# Fitting a minibinder to a bacterial ester cyclase

The starting design is a 63-residue minibinder that lays its first helix against a bacterial ester cyclase, with support from loops and neighbouring helices. All structures and binding effects described here are computed, and none has been measured.

Target sequence: MDTTEQTKRVARAFFDACNSHDLDRIMDFFHQDLVHHARLSDYPKDGVAFVYDLTLKAFPDLRWNIVEMVAEDDRVCTLIHYEGTHRGDYLGLVDTGKQVSFYSINIARVRDGRFIEHRGVLDELHLLAQIGALPEPFLAQMS

Starting binder sequence: MKFKLIKPTPEAALEFLADYMGLSPEEIKLILEADNSFAESQREFVKKNYGSVDEFIEWLKKQ

A model of the two together, with the target as the first chain:
């Protein structure tokens, strides 16, 4: 099996793990030496674990749907559509009961069947609007 | 030197959103200007730790 197909297979299995809502299974896809590149800082595997734990608790019915995937050798890029309901504490926003539907683009490098480098862009403005975290006049103009 | 954010407090949720989630300084300002309890708690945190919303936004722009 060529490296590109192996990389795609890892990514598909990872999102299956996300959709199981099993944090241990999700985190098995991250290499112990993982670097996640955020906007200002880099985060190790434990920082990524915090984000997934937070997400699973805040959106207990969340689904990760692969819209598109492109890969070359050990790198994979995914466009992910998220669907769910805001039911738990999300960084100080308490259960609103609101439906969410938003997207992310993620780029990762695979080594030994696990992600060793990860970065992404999340449509967080859309997510925050959906759960009511933005000013009302701004929200009225988004639709 | 790399900064490692392990667990942001609920009070520091906006710093986490700015960093991990990638919100721009302009988007953060919109969130802080909202008339809701989340924005209110984050404005109090920002005042305590940065002095003012404007100072926090300027800090973000320099990072």
């Amino acid at each position: 099996m060529d490296t590109t197909e192996q990389t795609k297979r890892v990514a598909r299995a990872f999102f299956d793990a996300c959709n199981s809502h099993d944090l241990d299974r999700i985190m098995d896809f991250f290499h112990q030496d993982l670097v996640h590149h955020a906007r200002l800082s880099d985060y190790p595997k434990d920082g990524v674990a915090f984000v997934y734990d937070l997400t699973l608790k805040a959106f207990p019915d969340l689904r990760w749907n692969i819209v598109e995937m492109v890969a070359e050798d050990d790198r994979v890029c995914t466009l992910i559509h998220y669907e769910g309901t805001h039911r738990g504490d999300y960084l100080g926003l308490v259960d609103t009961g609101k439906q969410v539907s938003f997207y992310s683009i993620n780029i990762a490098r695979v080594r030994d069947g696990r992600f060793i480098e990860h970065r992404g862009v999340l449509d967080e403005l859309h997510l925050l609007a959906q759960i009511g975290a933005l000013p009302e006049p701004f929200l009225a103009q988004m639709s | 030197m790399k900064f490692k954010l392990i667990k942001p407090t609920p009070e520091a949720a906006l710093e986490f959103l700015a960093d991990y989630m990638g919100l721009s300084p302009e988007e953060i300002k919109l969130i802080l200007e909202a008339d809701n309890s989340f924005a209110e708690s984050q404005r109090e945190f920002v005042k305590k730790n940065y002095g003012s919303v404007d100072e926090f936004i300027e800090w973000l722009k320099k990072q």

On the binder's first helix, Asp19 hydrogen-bonds to the target loop spanning Arg39 to Tyr43, and Tyr20 rests against target His36, Tyr43 and Val51. Binder Ala13, Phe16 and Leu17 gather around target Leu91, while the second helix meets target Leu125, Leu128, Leu134 and Phe138. Below, residues belong to the binder unless marked as the target's.

## Trial 1

Problem: With Pro8 to Ile and Met21 to Gln, is binding tightened or loosened?

Solution: Tightened, by the look of the prediction, so this variant becomes the current lead. Met21 only leans on target Glu124, whereas Gln21 also hydrogen-bonds to it and to target Tyr90. Ile8 keeps proline's contact with target Phe50. An amide plausibly suits that polar pair better than methionine does, though either mutation could supply the gain.

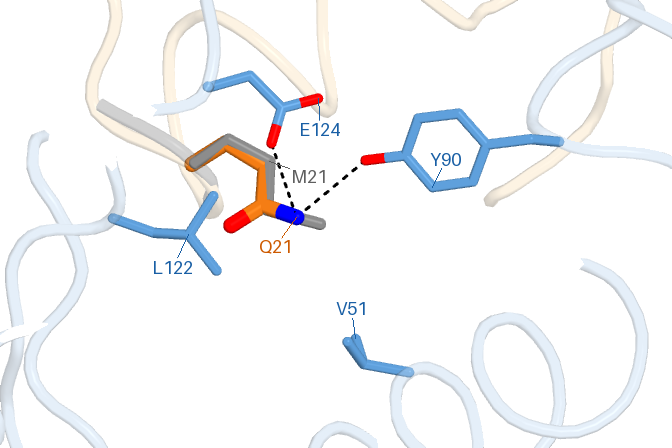
Met21 to Gln near target Tyr90 and Glu124, with the old side chain gray, the new one orange and target residues blue. Each close-up shows one of several predicted models, with close polar atoms joined by dashes; the discussion ignores those that don't recur across predictions.

## Trial 2

Problem: How does predicted affinity change with Asp19 to Glu and Ser37 to Asp?

Solution: It falls. Glu19 retains backbone pairing with the target loop but loses aspartate's hydrogen bonds to target Ser41 and Tyr43, and Gln21 loses its hydrogen bonds too. Position 37 makes no lasting contact either way. Glutamate's extra carbon probably carries the carboxylate past its partners.

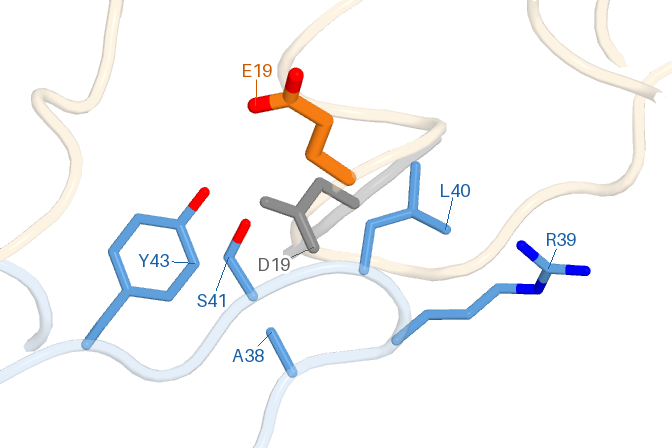
Asp19 to Glu beside target Arg39, Leu40, Ser41 and Tyr43.

## Trial 3

Problem: Do Ala12 to Val and Ala34 to Ser compromise binding relative to the current lead?

Solution: No, they are a predicted improvement, and both join the current lead. Position 12 has no stable contact before or after, and Ser34 only grazes target Pro135, where alanine packs. Elsewhere, Ile8 reaches target Val51 and Asn36 settles against target Ala133. The mutated residues' own contacts do not explain the gain.

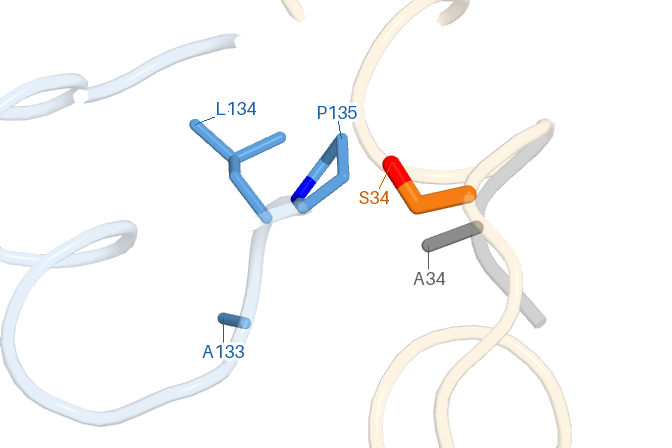
Ala34 to Ser beside target Ala133, Leu134 and Pro135.

## Trial 4

Problem: Would you expect Lys4 to Pro and Gln21 to Phe to loosen the binder's hold?

Solution: Yes, the modelled hold loosens. Lys4 pairs its backbone with that of target Asp42, a bond lost with proline, which has no amide hydrogen. Phe21 adds packing against target Val51 and Leu91 but gives up the hydrogen bonds to target Tyr90 and Glu124. Either loss could be responsible.

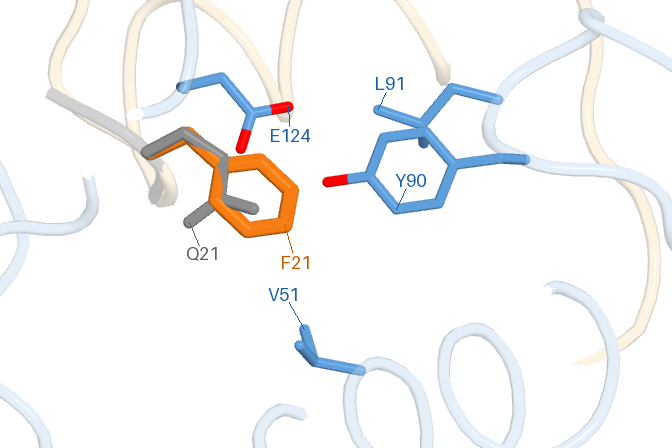
Gln21 to Phe among target Val51, Tyr90, Leu91 and Glu124.

## Trial 5

Problem: With Asp19 to Gln and Glu27 to Ser, is binding tightened or loosened?

Solution: Greatly loosened in the prediction, which finds no reliable placement for the binder. In the current lead, Asp19 grips a target loop and Glu27 lies against target Leu125. A longer, neutral glutamine probably cannot reproduce aspartate's hydrogen bonds, and serine may be too short to preserve the packing.

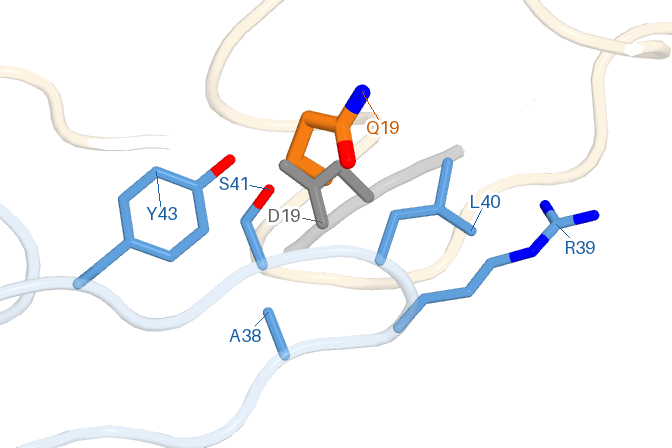
Asp19 to Gln with the target loop around Arg39, Ser41 and Tyr43.

## Trial 6

Problem: What happens to predicted affinity with Pro10 to Thr and Tyr20 to Ala?

Solution: It falls sharply, and the bound arrangement becomes uncertain. Alanine removes the ring that sits against target His36, Tyr43 and Val51, presumably leaving a gap. Threonine may also relax the loop where Pro10 meets target Leu91 and Gly92.

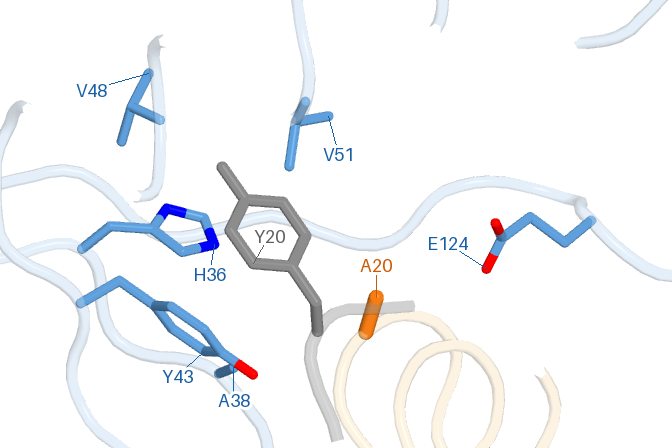
Tyr20 to Ala among target His36, Tyr43 and Val51.

## Trial 7

Problem: Do Ala18 to Trp and Asp19 to Ser compromise binding relative to the current lead?

Solution: Yes, predicted binding suffers badly, and no dependable complex emerges. Serine lacks the carboxylate that lets Asp19 accept several hydrogen bonds at once. Ala18 only skims target Arg39 and Leu40, so a bulky tryptophan might also crowd that loop.

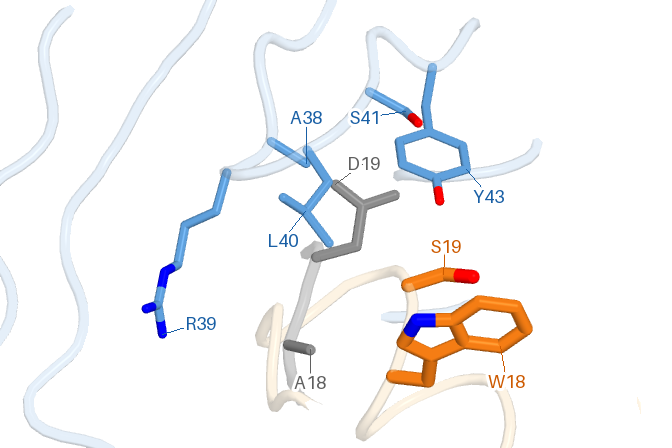
Ala18 to Trp and Asp19 to Ser near target Arg39, Leu40, Ser41 and Tyr43.

## Trial 8

Problem: Would you expect Leu5 to Ile and Lys62 to Ser to loosen the binder's hold?

Solution: No, the computed hold is about the same, and the current lead stays. Ile5 loses leucine's packing against target Asp46 and Phe50, while position 62 has no steady partner in either form. This suggests that the Leu5 contacts are dispensable.

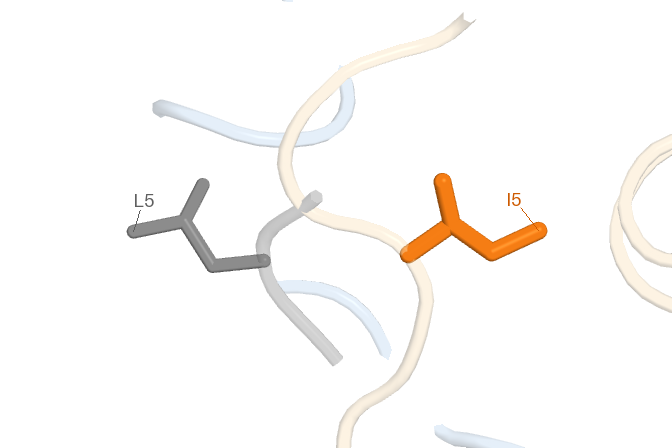
Leu5 to Ile, with the old binder superimposed on the new pose and no target residue near enough to draw.

## Trial 9

Problem: With Phe16 to Leu and Ile31 to Leu, is binding tightened or loosened?

Solution: Much loosened, according to a prediction that cannot settle the binder's position. Phe16 spans target Val51, Leu54 and Leu91, and Ile31 fits against target Leu125 and Leu128. Both replacements remain hydrophobic, so size or shape seems to matter at one or both sites.

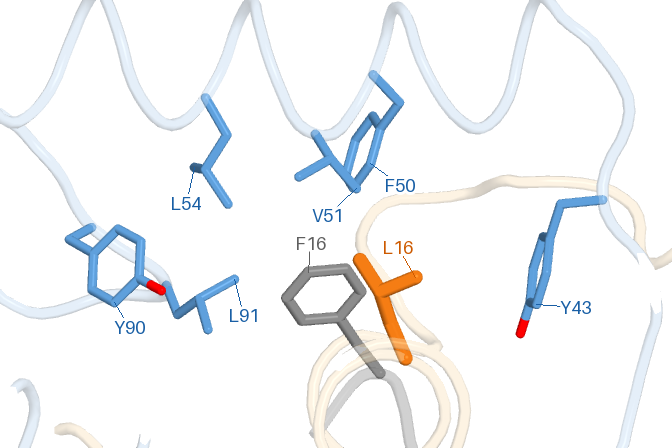
Phe16 to Leu among target Val51, Leu54 and Leu91.

## Trial 10

Problem: How does predicted affinity respond to Ser34 to Thr and Asn36 to Glu?

Solution: It drops. Thr34, like serine, merely brushes the target. Glu36 stays against target Ala133 but loses asparagine's hydrogen bond to that residue's backbone. An amide can donate to a backbone carbonyl and a carboxylate cannot, which may account for the decline.

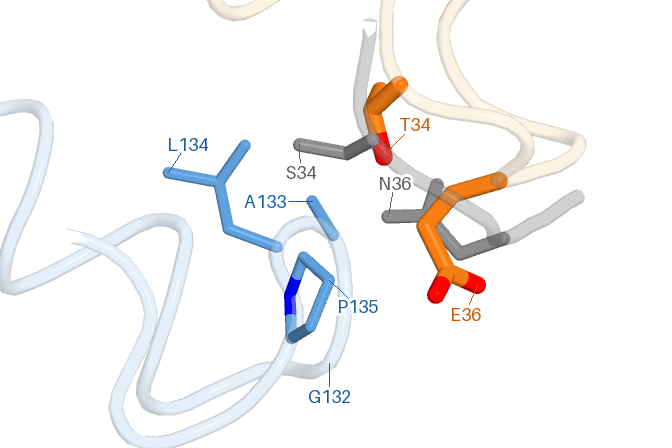
Ser34 to Thr and Asn36 to Glu along target Gly132 through Pro135.

## Trial 11

Problem: Do Gln21 to Asn and Phe38 to Val compromise binding relative to the current lead?

Solution: Yes, they are predicted to weaken it. The shorter Asn21 still hydrogen-bonds to target Glu124 but no longer to target Tyr90. Val38 keeps target Leu93 and picks up target Gly92, while losing the ring's contacts with target Leu91 and Ala133. Reduced reach at either position is a likely cause.

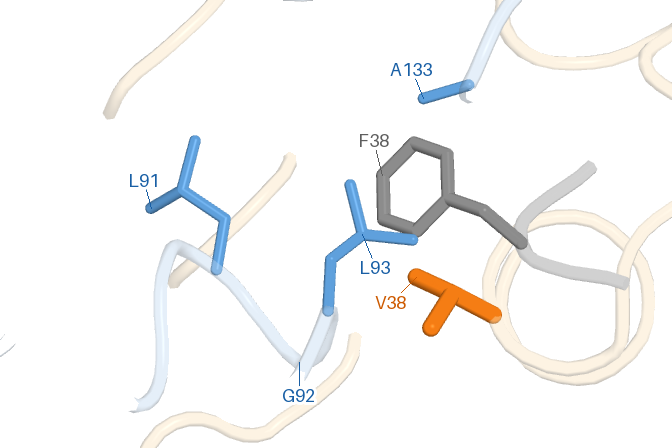
Phe38 to Val near target Leu91, Gly92, Leu93 and Ala133.

## Trial 12

Problem: Would you expect Leu5 to Arg and Tyr20 to Met to loosen the binder's hold?

Solution: Yes, the modelled hold loosens greatly. Met20 keeps tyrosine's packing partners and adds target Val48, while Arg5 lets go of target Asp46 and Phe50. Since Trial 8 tolerates that same loss at position 5, suspicion falls on the missing aromatic ring, although arginine's charge could also contribute.

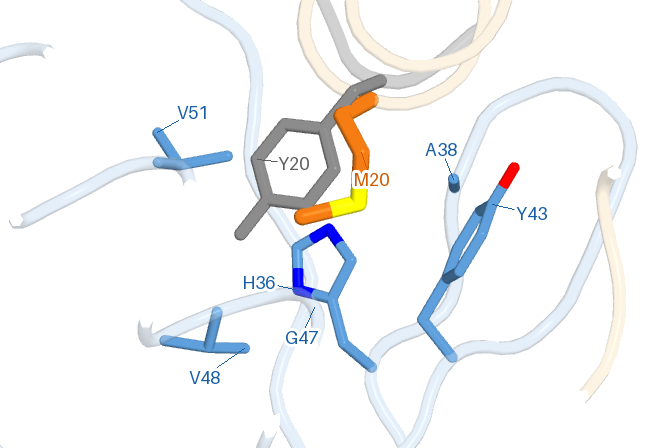
Tyr20 to Met among target His36, Tyr43, Val48 and Val51.

## Trial 13

Problem: With Pro10 to Gly and Leu23 to Phe, is binding tightened or loosened?

Solution: Loosened a great deal, by the look of the model. Gly10 retains little of proline's contact with target Leu91 and Gly92. Phe23 keeps leucine's partners and reaches target Leu128, but Ile31 loses that same residue and Gln21 loses its bond to target Tyr90. The ring may displace its neighbours, or glycine may make its loop too flexible.

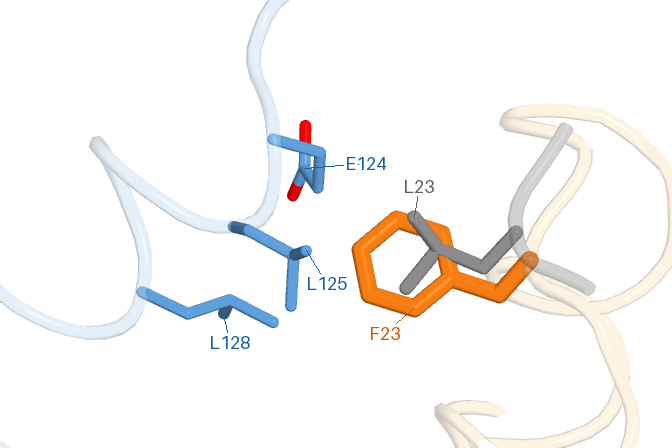
Leu23 to Phe against target Glu124, Leu125 and Leu128.

## Trial 14

Problem: What change in predicted affinity follows Glu27 to Ile and Asn36 to Met?

Solution: It falls steeply. Ile27 adds target Phe138 to the existing contact with target Leu125, and Met36 spreads across target Gly132 through Leu134. However, the hydrogen bond to the backbone of target Ala133 disappears, as in Trial 10, and Pro10 loses its packing. The added hydrophobic contact apparently fails to compensate, though the size of the fall remains unexplained.

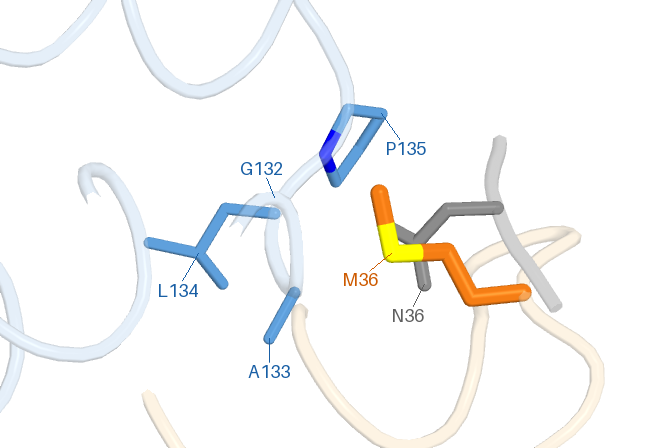
Asn36 to Met beside target Gly132, Ala133 and Leu134.

## Trial 15

Problem: Do Lys7 to Phe and Ala13 to Asp compromise binding relative to the current lead?

Solution: Yes, severely in the prediction, which leaves the binder without a trustworthy position. Lys7 hardly meets target Phe50, whereas Ala13 sits directly against target Leu91. Pressing a charge onto that leucine is the likelier problem, although the two effects cannot be separated.

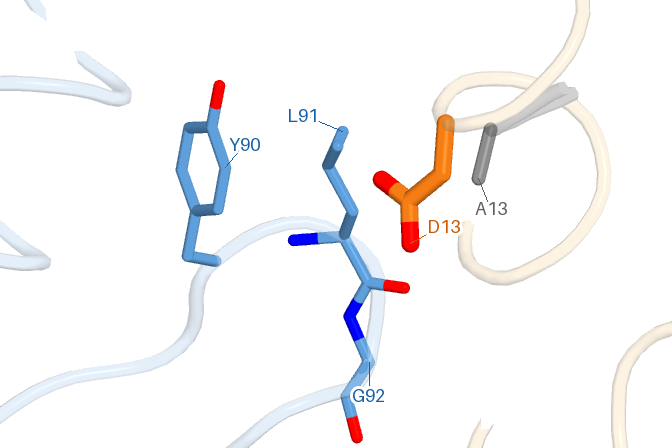
Ala13 to Asp near target Tyr90, Leu91 and Gly92, with the variant overlaid on the earlier design's pose.

## Trial 16

Problem: Would you expect Leu23 to Tyr and Gln42 to Asn to loosen the binder's hold?

Solution: Yes, the predicted hold is far weaker, with no clear binding geometry. Leu23 nestles against target Glu124 and Leu125, while Gln42 makes only glancing contact with target Leu91. Together with Trial 13, this suggests that position 23 accommodates an aromatic ring poorly.

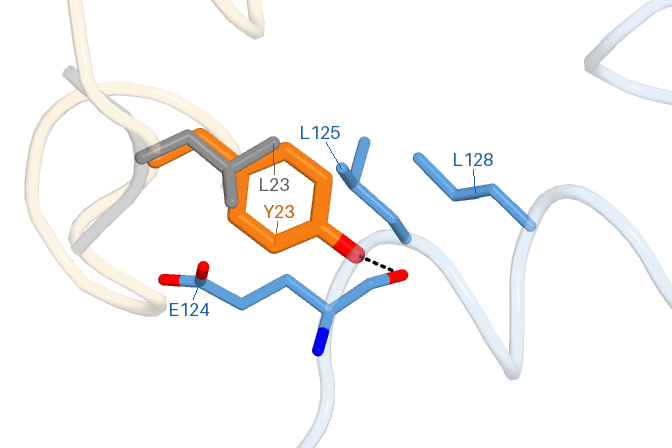
Leu23 to Tyr near target Glu124, Leu125 and Leu128.

## Trial 17

Problem: With Lys2 to Ile and Tyr20 to Ser, is binding tightened or loosened?

Solution: Drastically loosened, as computed, and the new contacts are too uncertain to read. Lys2 lies at the fringe, near target Ser41 and Asp42. Ser20 keeps a hydroxyl but lacks the ring that meets target His36, Tyr43 and Val51. Losing that ring is the probable cost, consistent with the alanine and methionine variants.

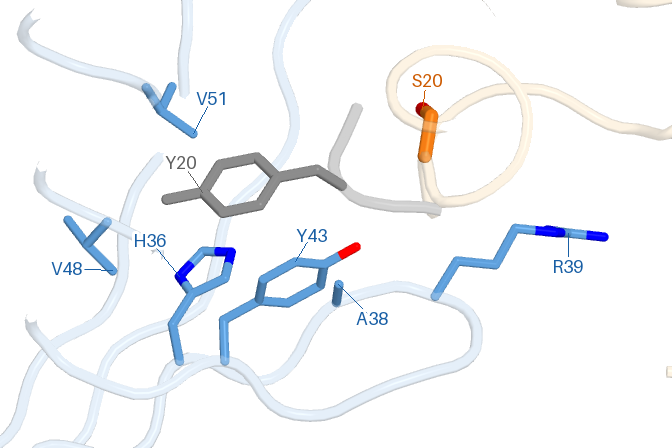
Tyr20 to Ser near target His36, Tyr43 and Val51, with the variant overlaid on the earlier design's pose.

## Trial 18

Problem: How does predicted affinity change with Gln21 to Lys and Ser34 to Tyr?

Solution: It holds roughly steady, so the current lead stays. Lys21 exchanges glutamine's hydrogen bonds for a salt bridge with target Glu124. Tyr34 covers target Ala133 through Pro135, which serine only skirts, but Ile31 loses target Leu125 and Leu128. The gains and losses may cancel.

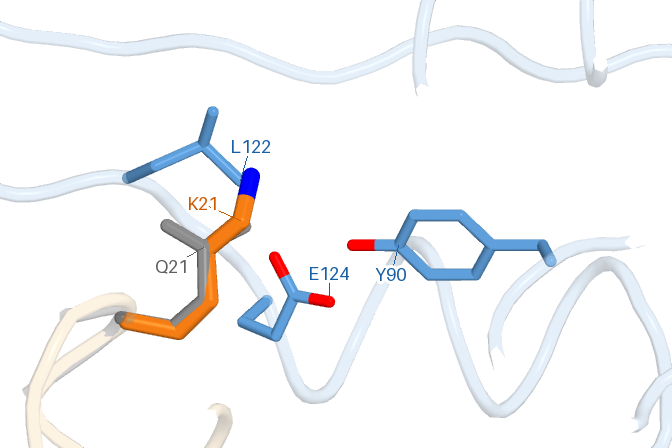
Gln21 to Lys near target Tyr90, Leu122 and Glu124.

## The final design and what the target favors

The best design comes from Trial 3 and is predicted to bind far better than the start. It carries Pro8 to Ile, Ala12 to Val, Met21 to Gln and Ala34 to Ser.

Final binder sequence: MKFKLIKITPEVALEFLADYQGLSPEEIKLILESDNSFAESQREFVKKNYGSVDEFIEWLKKQ

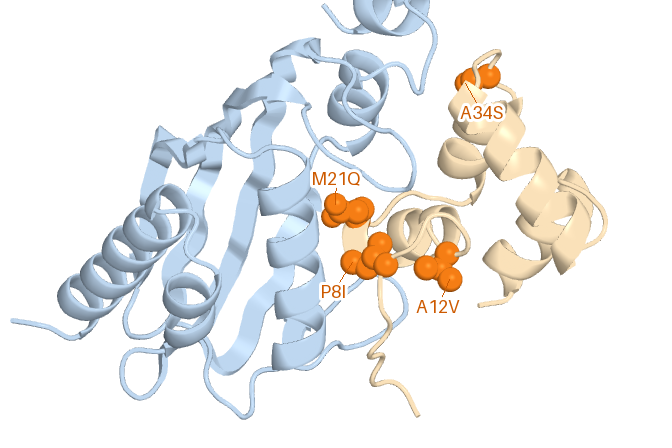
The whole final complex, with the target pale blue, the binder pale orange and side chains that differ from the start as orange spheres.

Because every trial pairs two mutations, preferences at single positions are inferences. The predictions favor an interface carried by the first helix, with aspartate at 19 bonding to the target loop around Ser41, and aromatic rings at 16 and 20 against target Val51. Position 21 does best with a long polar side chain, glutamine or possibly lysine, that engages target Glu124.

Around that core, they favor Pro10, a small Ala13 and Phe38 against target Leu91, aliphatic Leu23 and Ile31 against target Leu125, and Asn36 bonding to the target backbone. Positions 5, 34 and 62 appear more forgiving. The predictions discourage replacing Asp19 even with glutamate, removing the core rings, placing a charge at 13 or a ring at 23, and trading hydrogen bonds for extra hydrophobic contact.